The surface that the binder covered on its target, a phosphatase from Hahella, consisted of a loop rich in glycine and tryptophan and of nearby helices bearing both hydrophobic and charged side chains. The binder was a helical miniprotein of 69 residues. All structures and binding outcomes described here were computed, and none was checked by experiment.

Target sequence: MIELLQGDITQLDVDAIVCPAHKYLSKGRGLSAIIHDKAGPDLDKACQELSDQCPAGQAVITPGFDLPCRFIIHTVTPLWTGGDQWGGSTLSVLGDCFKNSLAIAEQNNFRSIAFPALGTGASKTPHSIVAHEALEILQPAAERFERLTICLHSAVELEEWEKVYRKFYGE

Starting binder: QLSEKEVKEMVKDPEGRKKLFEKYEKELKELGEKPMLEELEEAYNSGDIEKMTNTGYVTLRRIERRRAQ

Backbone model:
């Protein structure tokens, strides 16, 4: 069963947390900066040693370093530009972030994984849109993990995601 | 796909909006999807153009996903 919680994703003792990333896997802003700061400088070094670029929608894995999680799955979210980008291609790429992160977790036989609200920070996708896209992909996958978590920063965000969950994806 | 311009035009056309929502509900039902009418009505009653746009986009995305299967 999928878990929705309010909390600090960097404190979770899970096999993997998912980190929103820039295409060069650099520290960036928001949650990515917090993850890099708490994981320590060896994360920055590992990211610099990976391939030249990670395209939007793709994902790569590193150790968790100084975090309690064992691994970090980095995925590059597409930029949401508002009313003129209502086609499926931007949300399909955001969906790929969730799908490709799950694929890495399954390939590594992870039993637990935590997602933030991918796309809502620097990429600016509204929580209402992300919740529908994420839950469509993650709810069916939850049975393949002992723990699949969506970790939200605030109570307001949690309530918004729980409303979508109860109406469209809950039992 | 609904543009922001088209959403703004529907704010001014309650009867056209009602017919469009009925069309979406029929399509969702035929595809076995849960209804979006309550969300669509709430968004338009709010007066918030961004909320209207986002809710319309979610509705169309849900239809598109099922039609591609």

Each round mutated the binder and compared the variant with the parent sequence, the best design up to that point.

## Round 1: V7L

V7, in binder helix 1, rested against target W86. Lengthening it to leucine left predicted binding essentially unchanged, and the mutation was not kept. L7 found no stable partner, which suggested that the W86 contact contributed little.

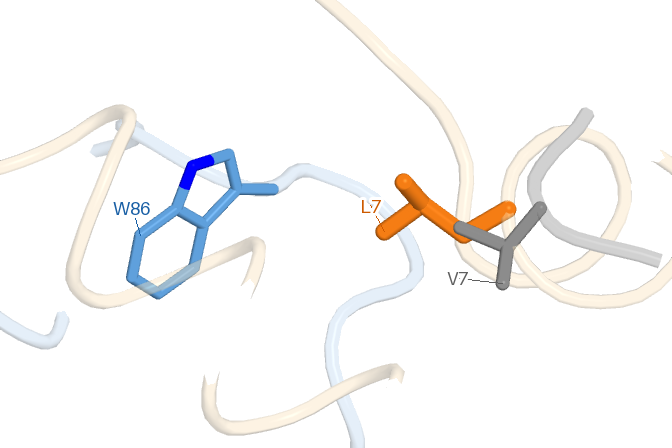
V7L near target W86, with the old side chain in gray, the new one in orange and target residues in blue. The close-ups each come from a single predicted structure, whose polar contacts are dashed; the text follows the consensus of the predictions, so the two can differ.

## Round 2: Q1S

Q1, at the binder's N terminus, had no lasting contact with the target. With serine there, predicted affinity stayed level. S1 lay against target W86, again a contact of little apparent value, and the parent sequence stood.

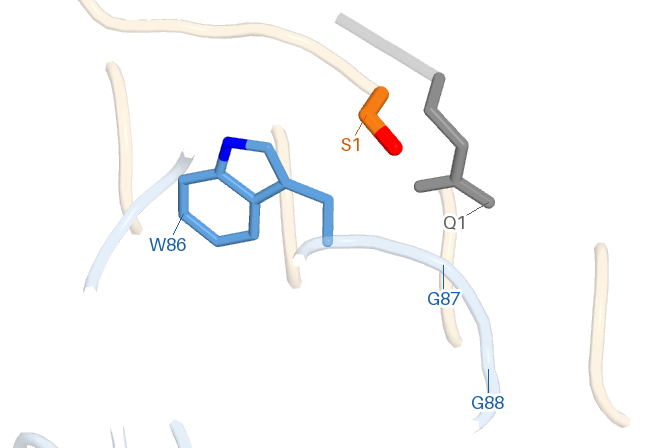
Q1S beside target W86, G87 and G88.

## Round 3: Y57K

Y57, in binder helix 4, leaned on target W80 and W86. Lysine was predicted to make little difference and was not adopted. K57 touched target W80 and I129, so its long aliphatic stem may have stood in for the ring.

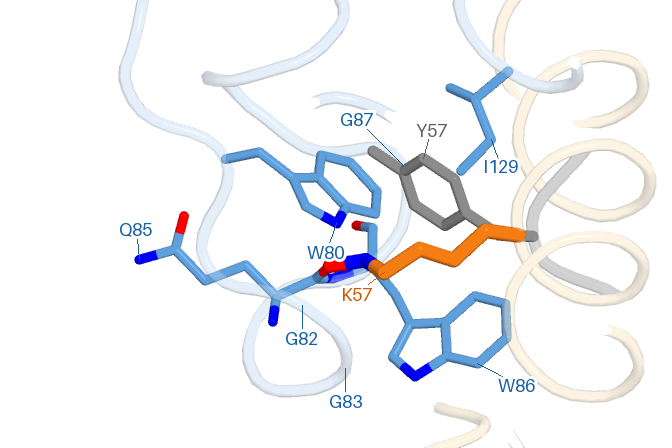
Y57K with target W80, W86 and I129.

## Round 4: R61E/R62L

In binder helix 4, R61 touched target L91 and formed a salt bridge with E133, while R62 lay against target F168. Replacing them with glutamate and leucine was predicted to weaken binding greatly, and the pair was discarded. The variant could not be placed reliably. Repulsion between binder E61 and target E133 was a plausible cause, although the leucine may have contributed.

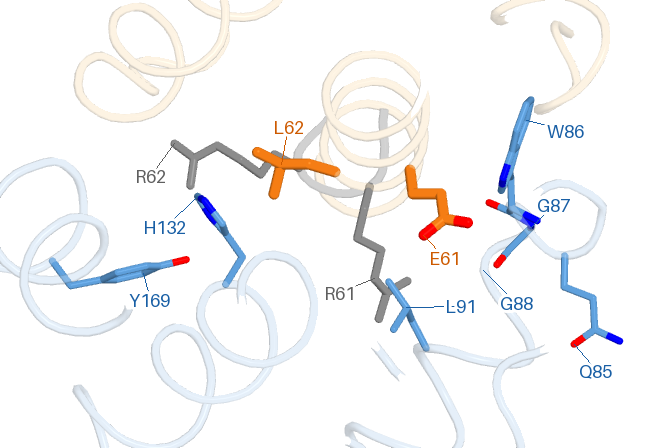
R61E/R62L, laid onto the parent's pose, with target L91, H132 and Y169.

## Round 5: Y57D

Binder Y57, the partner of target W80 and W86, next became aspartate. Predicted affinity decreased, so tyrosine stayed. No dependable binding mode emerged. Unlike lysine, the short, charged aspartate probably offered too little nonpolar surface for the tryptophans.

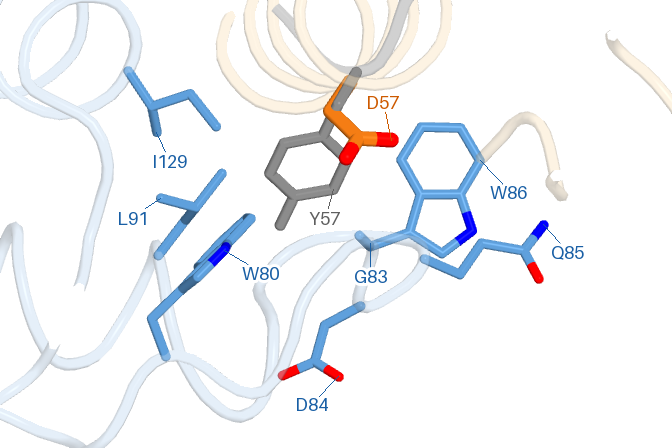
Y57D among target W80, D84, W86 and I129.

## Round 6: R65Y

R65, in binder helix 4, formed salt bridges with target E133 and E136. Tyrosine was predicted to diminish binding and was rejected. The complex had no well-defined arrangement, perhaps because a rigid ring suited this acidic patch less well than a flexible, polar side chain.

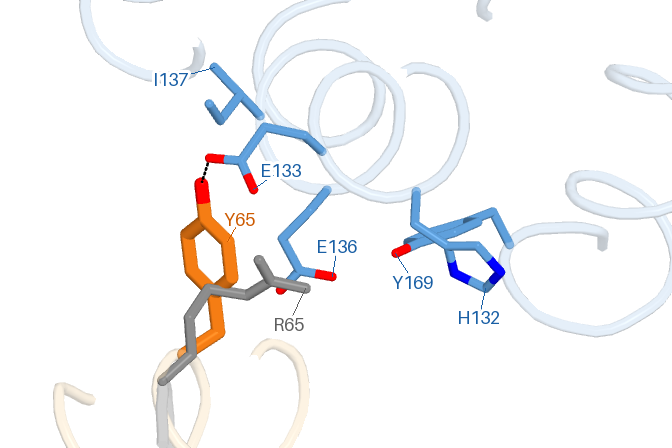
R65Y facing target H132, E133 and E136.

## Round 7: V58I

V58, in binder helix 4, sat against target I129 and H132. Isoleucine was predicted to strengthen binding, and V58I entered the parent sequence. I58 kept those partners and reached target S128, while binder Y57 gained a hydrogen bond to the backbone of target G88. The extra methylene group probably filled the space against the target helix more completely.

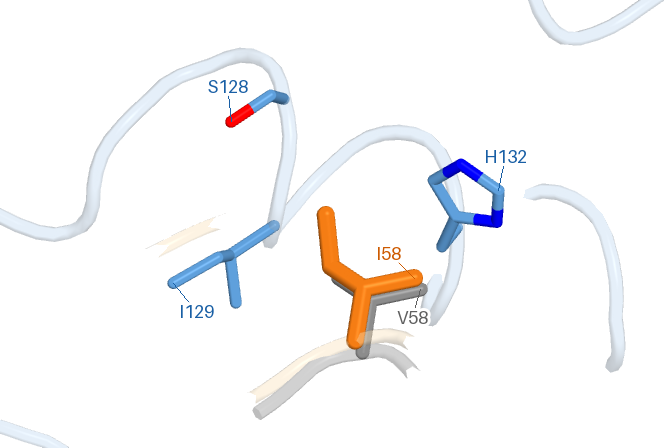
V58I against target S128, I129 and H132.

## Round 8: R62L/R66F

Binder R62 now touched target F168 and hydrogen-bonded to Y169, whereas binder R66, further along helix 4, had no regular partner. Substituting leucine and phenylalanine sharply decreased predicted affinity, and neither was kept. The binder's position became uncertain. Removing positive charge near the target's glutamates may have mattered, but the two effects could not be separated.

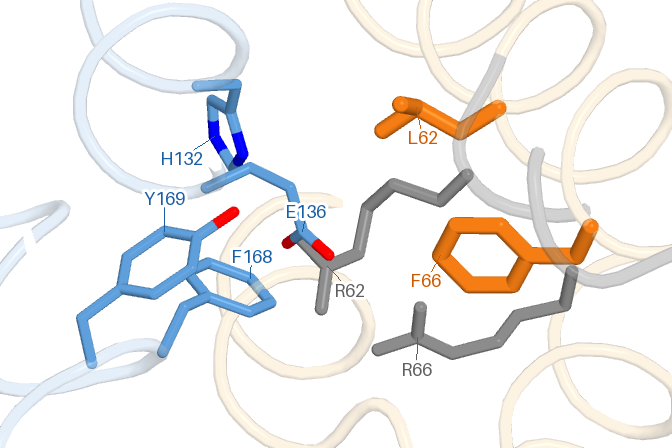
R62L/R66F, laid onto the parent's pose, with target E136, F168 and Y169.

## Round 9: E39G/R61N

E39, in binder helix 3, formed a salt bridge with target K167 and touched F168; binder R61 engaged target L91 and E133. Glycine and asparagine together were predicted to weaken binding and were dropped. G39 only grazed target K167, and N61 kept L91 but met E133 with a hydrogen bond alone. The binder shifted, and its K34 lost hold of target K167 and F168. The lost salt bridges, or glycine's poor fit to a helix, could have been responsible.

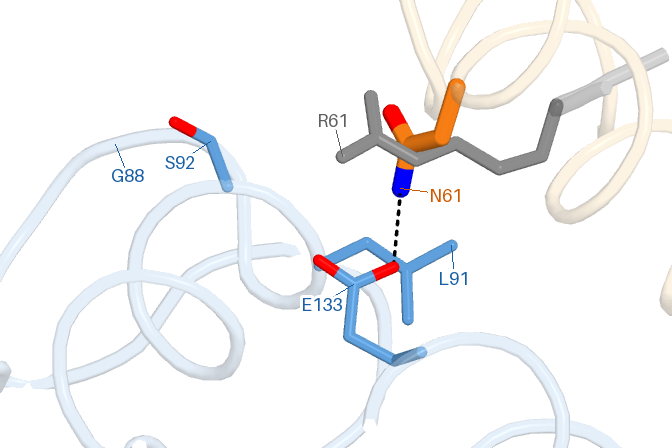
R61N, from E39G/R61N, near target L91, S92 and E133.

## Round 10: P35E/I58H

P35, in binder helix 3, brushed target K167 and F168, and binder I58 fitted against target S128, I129 and H132. With glutamate and histidine in their places, predicted affinity fell steeply, so the parent sequence remained. No trustworthy complex was obtained. Either mutation may have put too polar a group against a largely nonpolar surface.

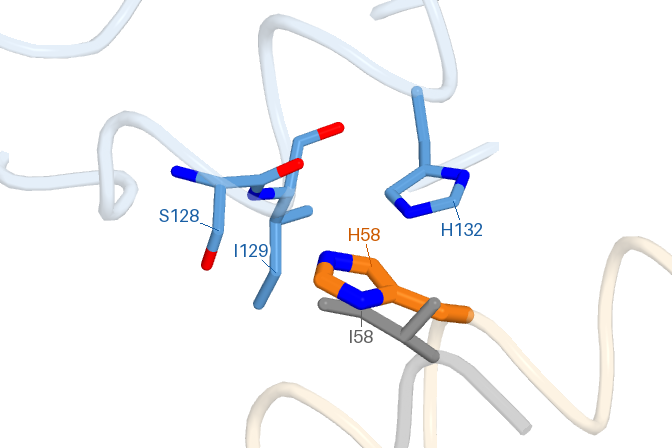
I58H, from P35E/I58H, with target S128, I129 and H132.

## Round 11: R62A/R65Q

Binder R62 contacted target F168 and Y169, and binder R65 paired with target E133 and E136. Alanine and glutamine were predicted to leave binding about the same and were not retained. A62 lost contact, while Q65 still lay against target E136. The binder moved, giving up some helix 3 contacts as its E4 reached target G83, S89 and T90. Both arginines thus seemed dispensable, at least with this compensation, and lost charge alone was unlikely to explain rounds 6 and 8.

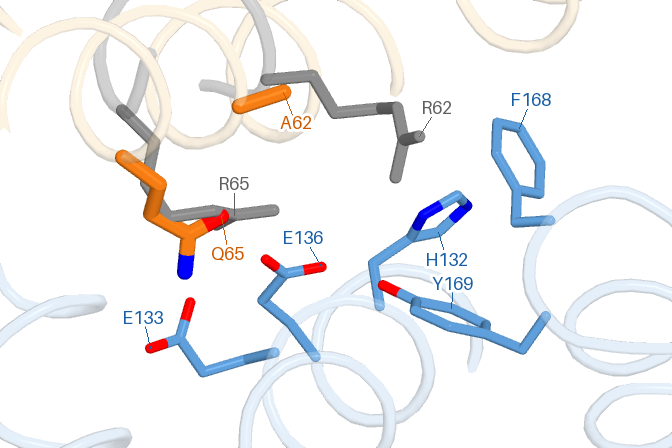
R62A/R65Q with target E133, E136, F168 and Y169.

## Round 12: R61E/R66A

Binder R61, the partner of target L91 and E133, became glutamate, and the unengaged binder R66 became alanine. The pair was predicted to diminish binding severely and was set aside. The variant had no credible placement. As in round 4, an acid facing target E133 was the likeliest cause, although R61E was never tested alone.

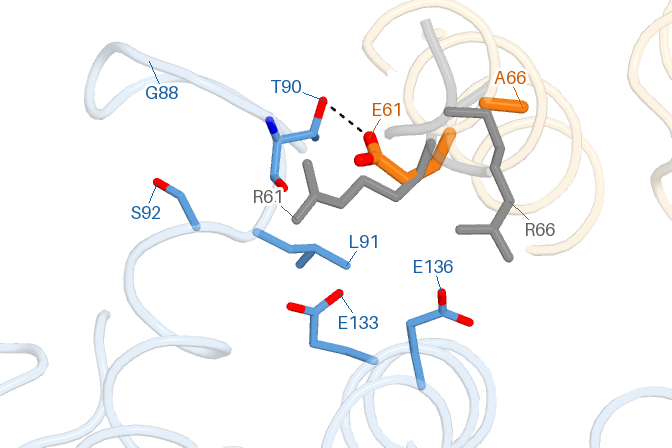
R61E/R66A with target L91, E133 and E136.

## Round 13: K34P

K34, in binder helix 3, hydrogen-bonded to the backbone of target K167 and touched F168. Proline had no appreciable effect on predicted affinity and was not carried forward. P34 nestled against both residues, and the backbone of binder P35 hydrogen-bonded to target K167. These gains perhaps offset losses that included the salt bridge from binder E38 to K167.

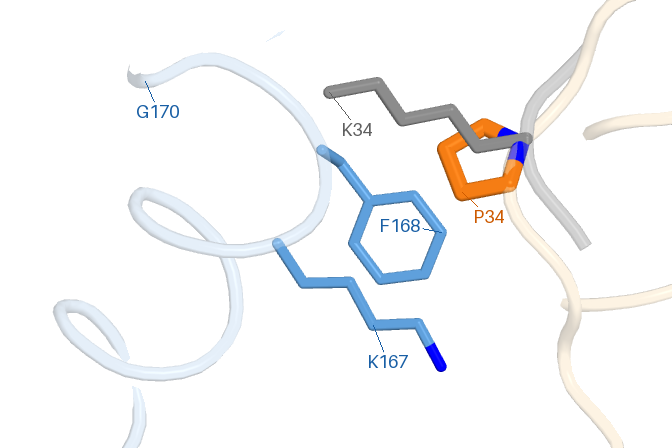
K34P beside target K167 and F168.

## Round 14: R61Q/R65K

Binder R61 and R65 both formed salt bridges with target E133, and also touched target L91 and E136, respectively. Predicted binding held steady with glutamine and lysine, leaving the parent sequence in place. Q61 retained target L91, while K65 paired with E133. A neutral residue at binder position 61 could apparently serve, possibly because its neighbor still balanced the acid.

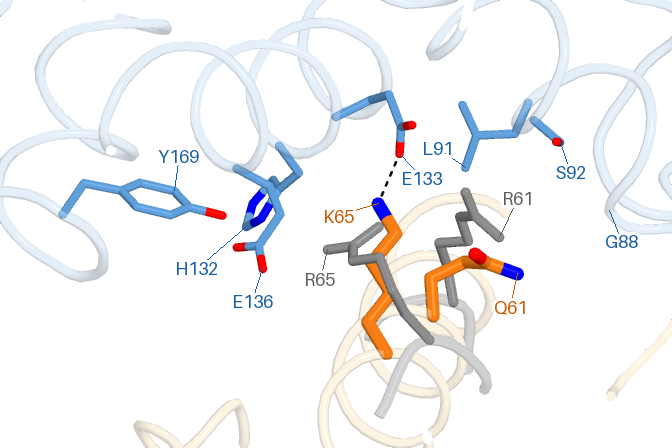
R61Q/R65K with target L91, E133 and E136.

## Round 15: K5R/P35I

K5, in binder helix 1, had no persistent contact, and binder P35 only skimmed target K167 and F168. Arginine and isoleucine were predicted to boost binding greatly, and both joined the parent sequence. I35 settled against target K167 and F168, whereas R5 just reached target G83 and D84. The binder shifted: its K34 and E38 lost contacts, but its E4 engaged target G83 and S89. Better hydrophobic packing by I35 was an attractive explanation, though neither mutation was isolated.

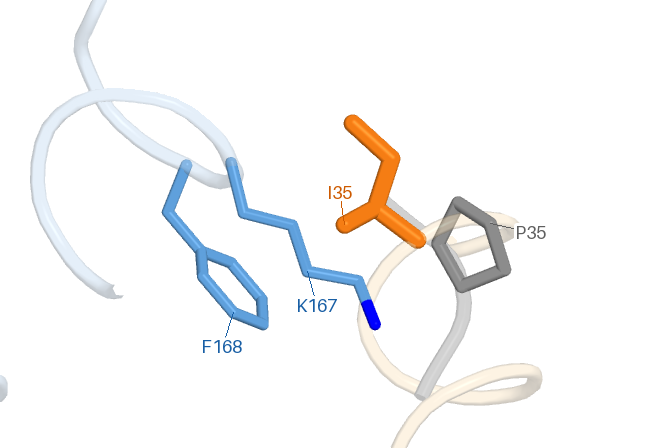
P35I, from K5R/P35I, against target K167 and F168.

## Round 16: E4D/R61L

E4, in binder helix 1, now hydrogen-bonded to target S89 and T90 and to the backbone of T90 and L91. Binder R61 touched target L91 and S92 and paired with E133. Aspartate and leucine brought a large decrease in predicted affinity and were rejected. D4 still touched target G83 and S89 but lost the hydrogen bonds, presumably for lack of reach, and L61 kept only target L91. Since round 14 had tolerated losing the R61 salt bridge, suspicion fell on E4D, though leucine may have shared the blame.

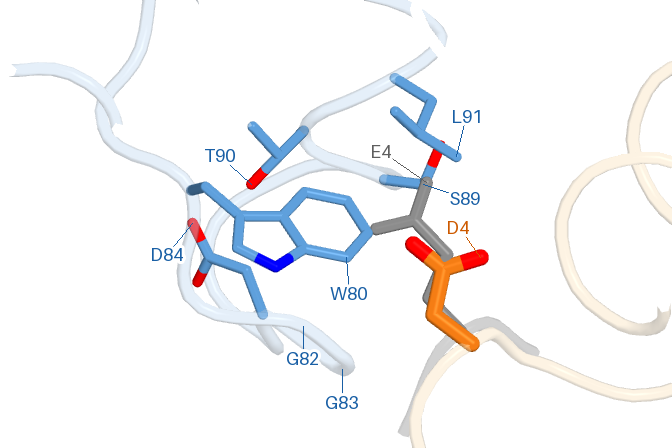
E4D, from E4D/R61L, with target G83, S89, T90 and L91.

## Round 17: K8Y/M52F

K8, in binder helix 1, hydrogen-bonded to the backbone of target T81 and touched G82; M52, in binder helix 4, had no stable target contact. Predicted affinity increased with tyrosine and phenylalanine, and both were carried forward. Y8 lay along target G83 and D84 and hydrogen-bonded to D84. Binder E4 gained a hydrogen bond to target Q85, and binder E38 regained its salt bridge with target K167. A flat ring probably suited the exposed loop backbone. F52 stayed clear of the target, but an indirect contribution remained possible.

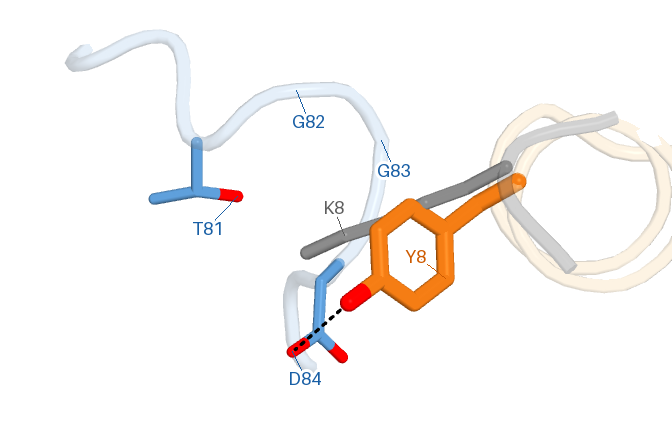
K8Y, from K8Y/M52F, along target T81, G82, G83 and D84.

## Round 18: Y57I/R65K

Binder Y57 touched target W80, G82, G83 and I129 and hydrogen-bonded to the G82 backbone; binder R65 engaged target E133 and E136. Changing them to isoleucine and lysine was predicted to weaken binding, so the parent sequence stood. K65 preserved the arginine's contacts. I57 touched target W80, L91 and I129 but left the glycines, and binder Y8 lost its hydrogen bond to target D84. The shorter side chain at position 57 was therefore the more likely cause.

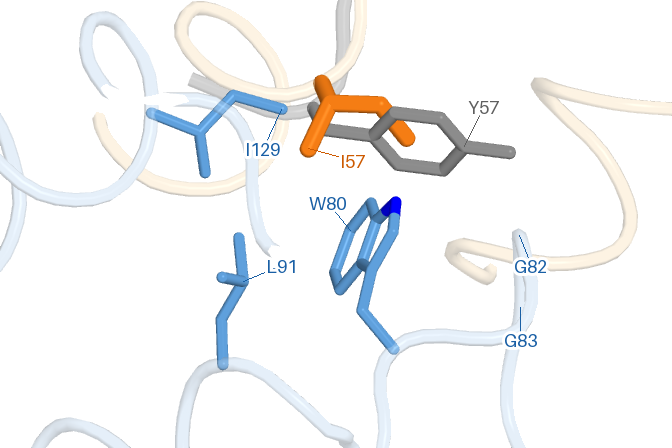
Y57I, from Y57I/R65K, with target W80, G82, G83, L91 and I129.

## The resulting design

The best design came from round 17 and carried K5R/K8Y/P35I/M52F/V58I. It had a confidently modelled interface and was predicted to bind far more strongly than the starting binder.

Final binder: QLSEREVYEMVKDPEGRKKLFEKYEKELKELGEKIMLEELEEAYNSGDIEKFTNTGYITLRRIERRRAQ

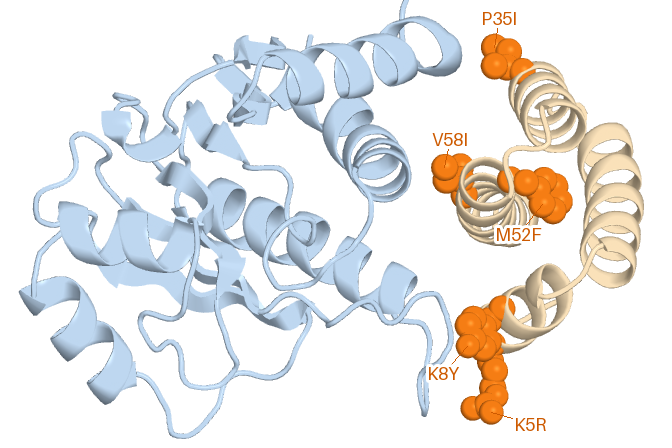
The final complex, with the target in pale blue, the binder in pale orange and side chains that differ from the start as orange spheres.

## What the target wanted

The predictions favored branched hydrophobic side chains against the target's helices: binder I58 on target S128, I129 and H132, and, with less direct evidence, binder I35 on target K167 and F168. Binder M36 also touched F168, and binder E38, E39 and E42 complemented the charge of K167.

Along the target's loop, they favored reach and hydrogen bonding: glutamate at binder position 4 for target S89, T90 and L91, and tyrosines at binder positions 8 and 57 for the target stretch from W80 to D84. Lysine was tolerated at 57 in the starting design. Facing target E133 and E136, the favored design kept arginines at binder positions 61, 62 and 65, although some neutral replacements were tolerated.

The predictions argued against aspartate at binder position 57 and tyrosine at 65. From paired mutations, and so less certainly, they also disfavored an acid at 61, leucine at 62, shorter side chains at 4, 39 and 57, and polar replacements at 35 and 58.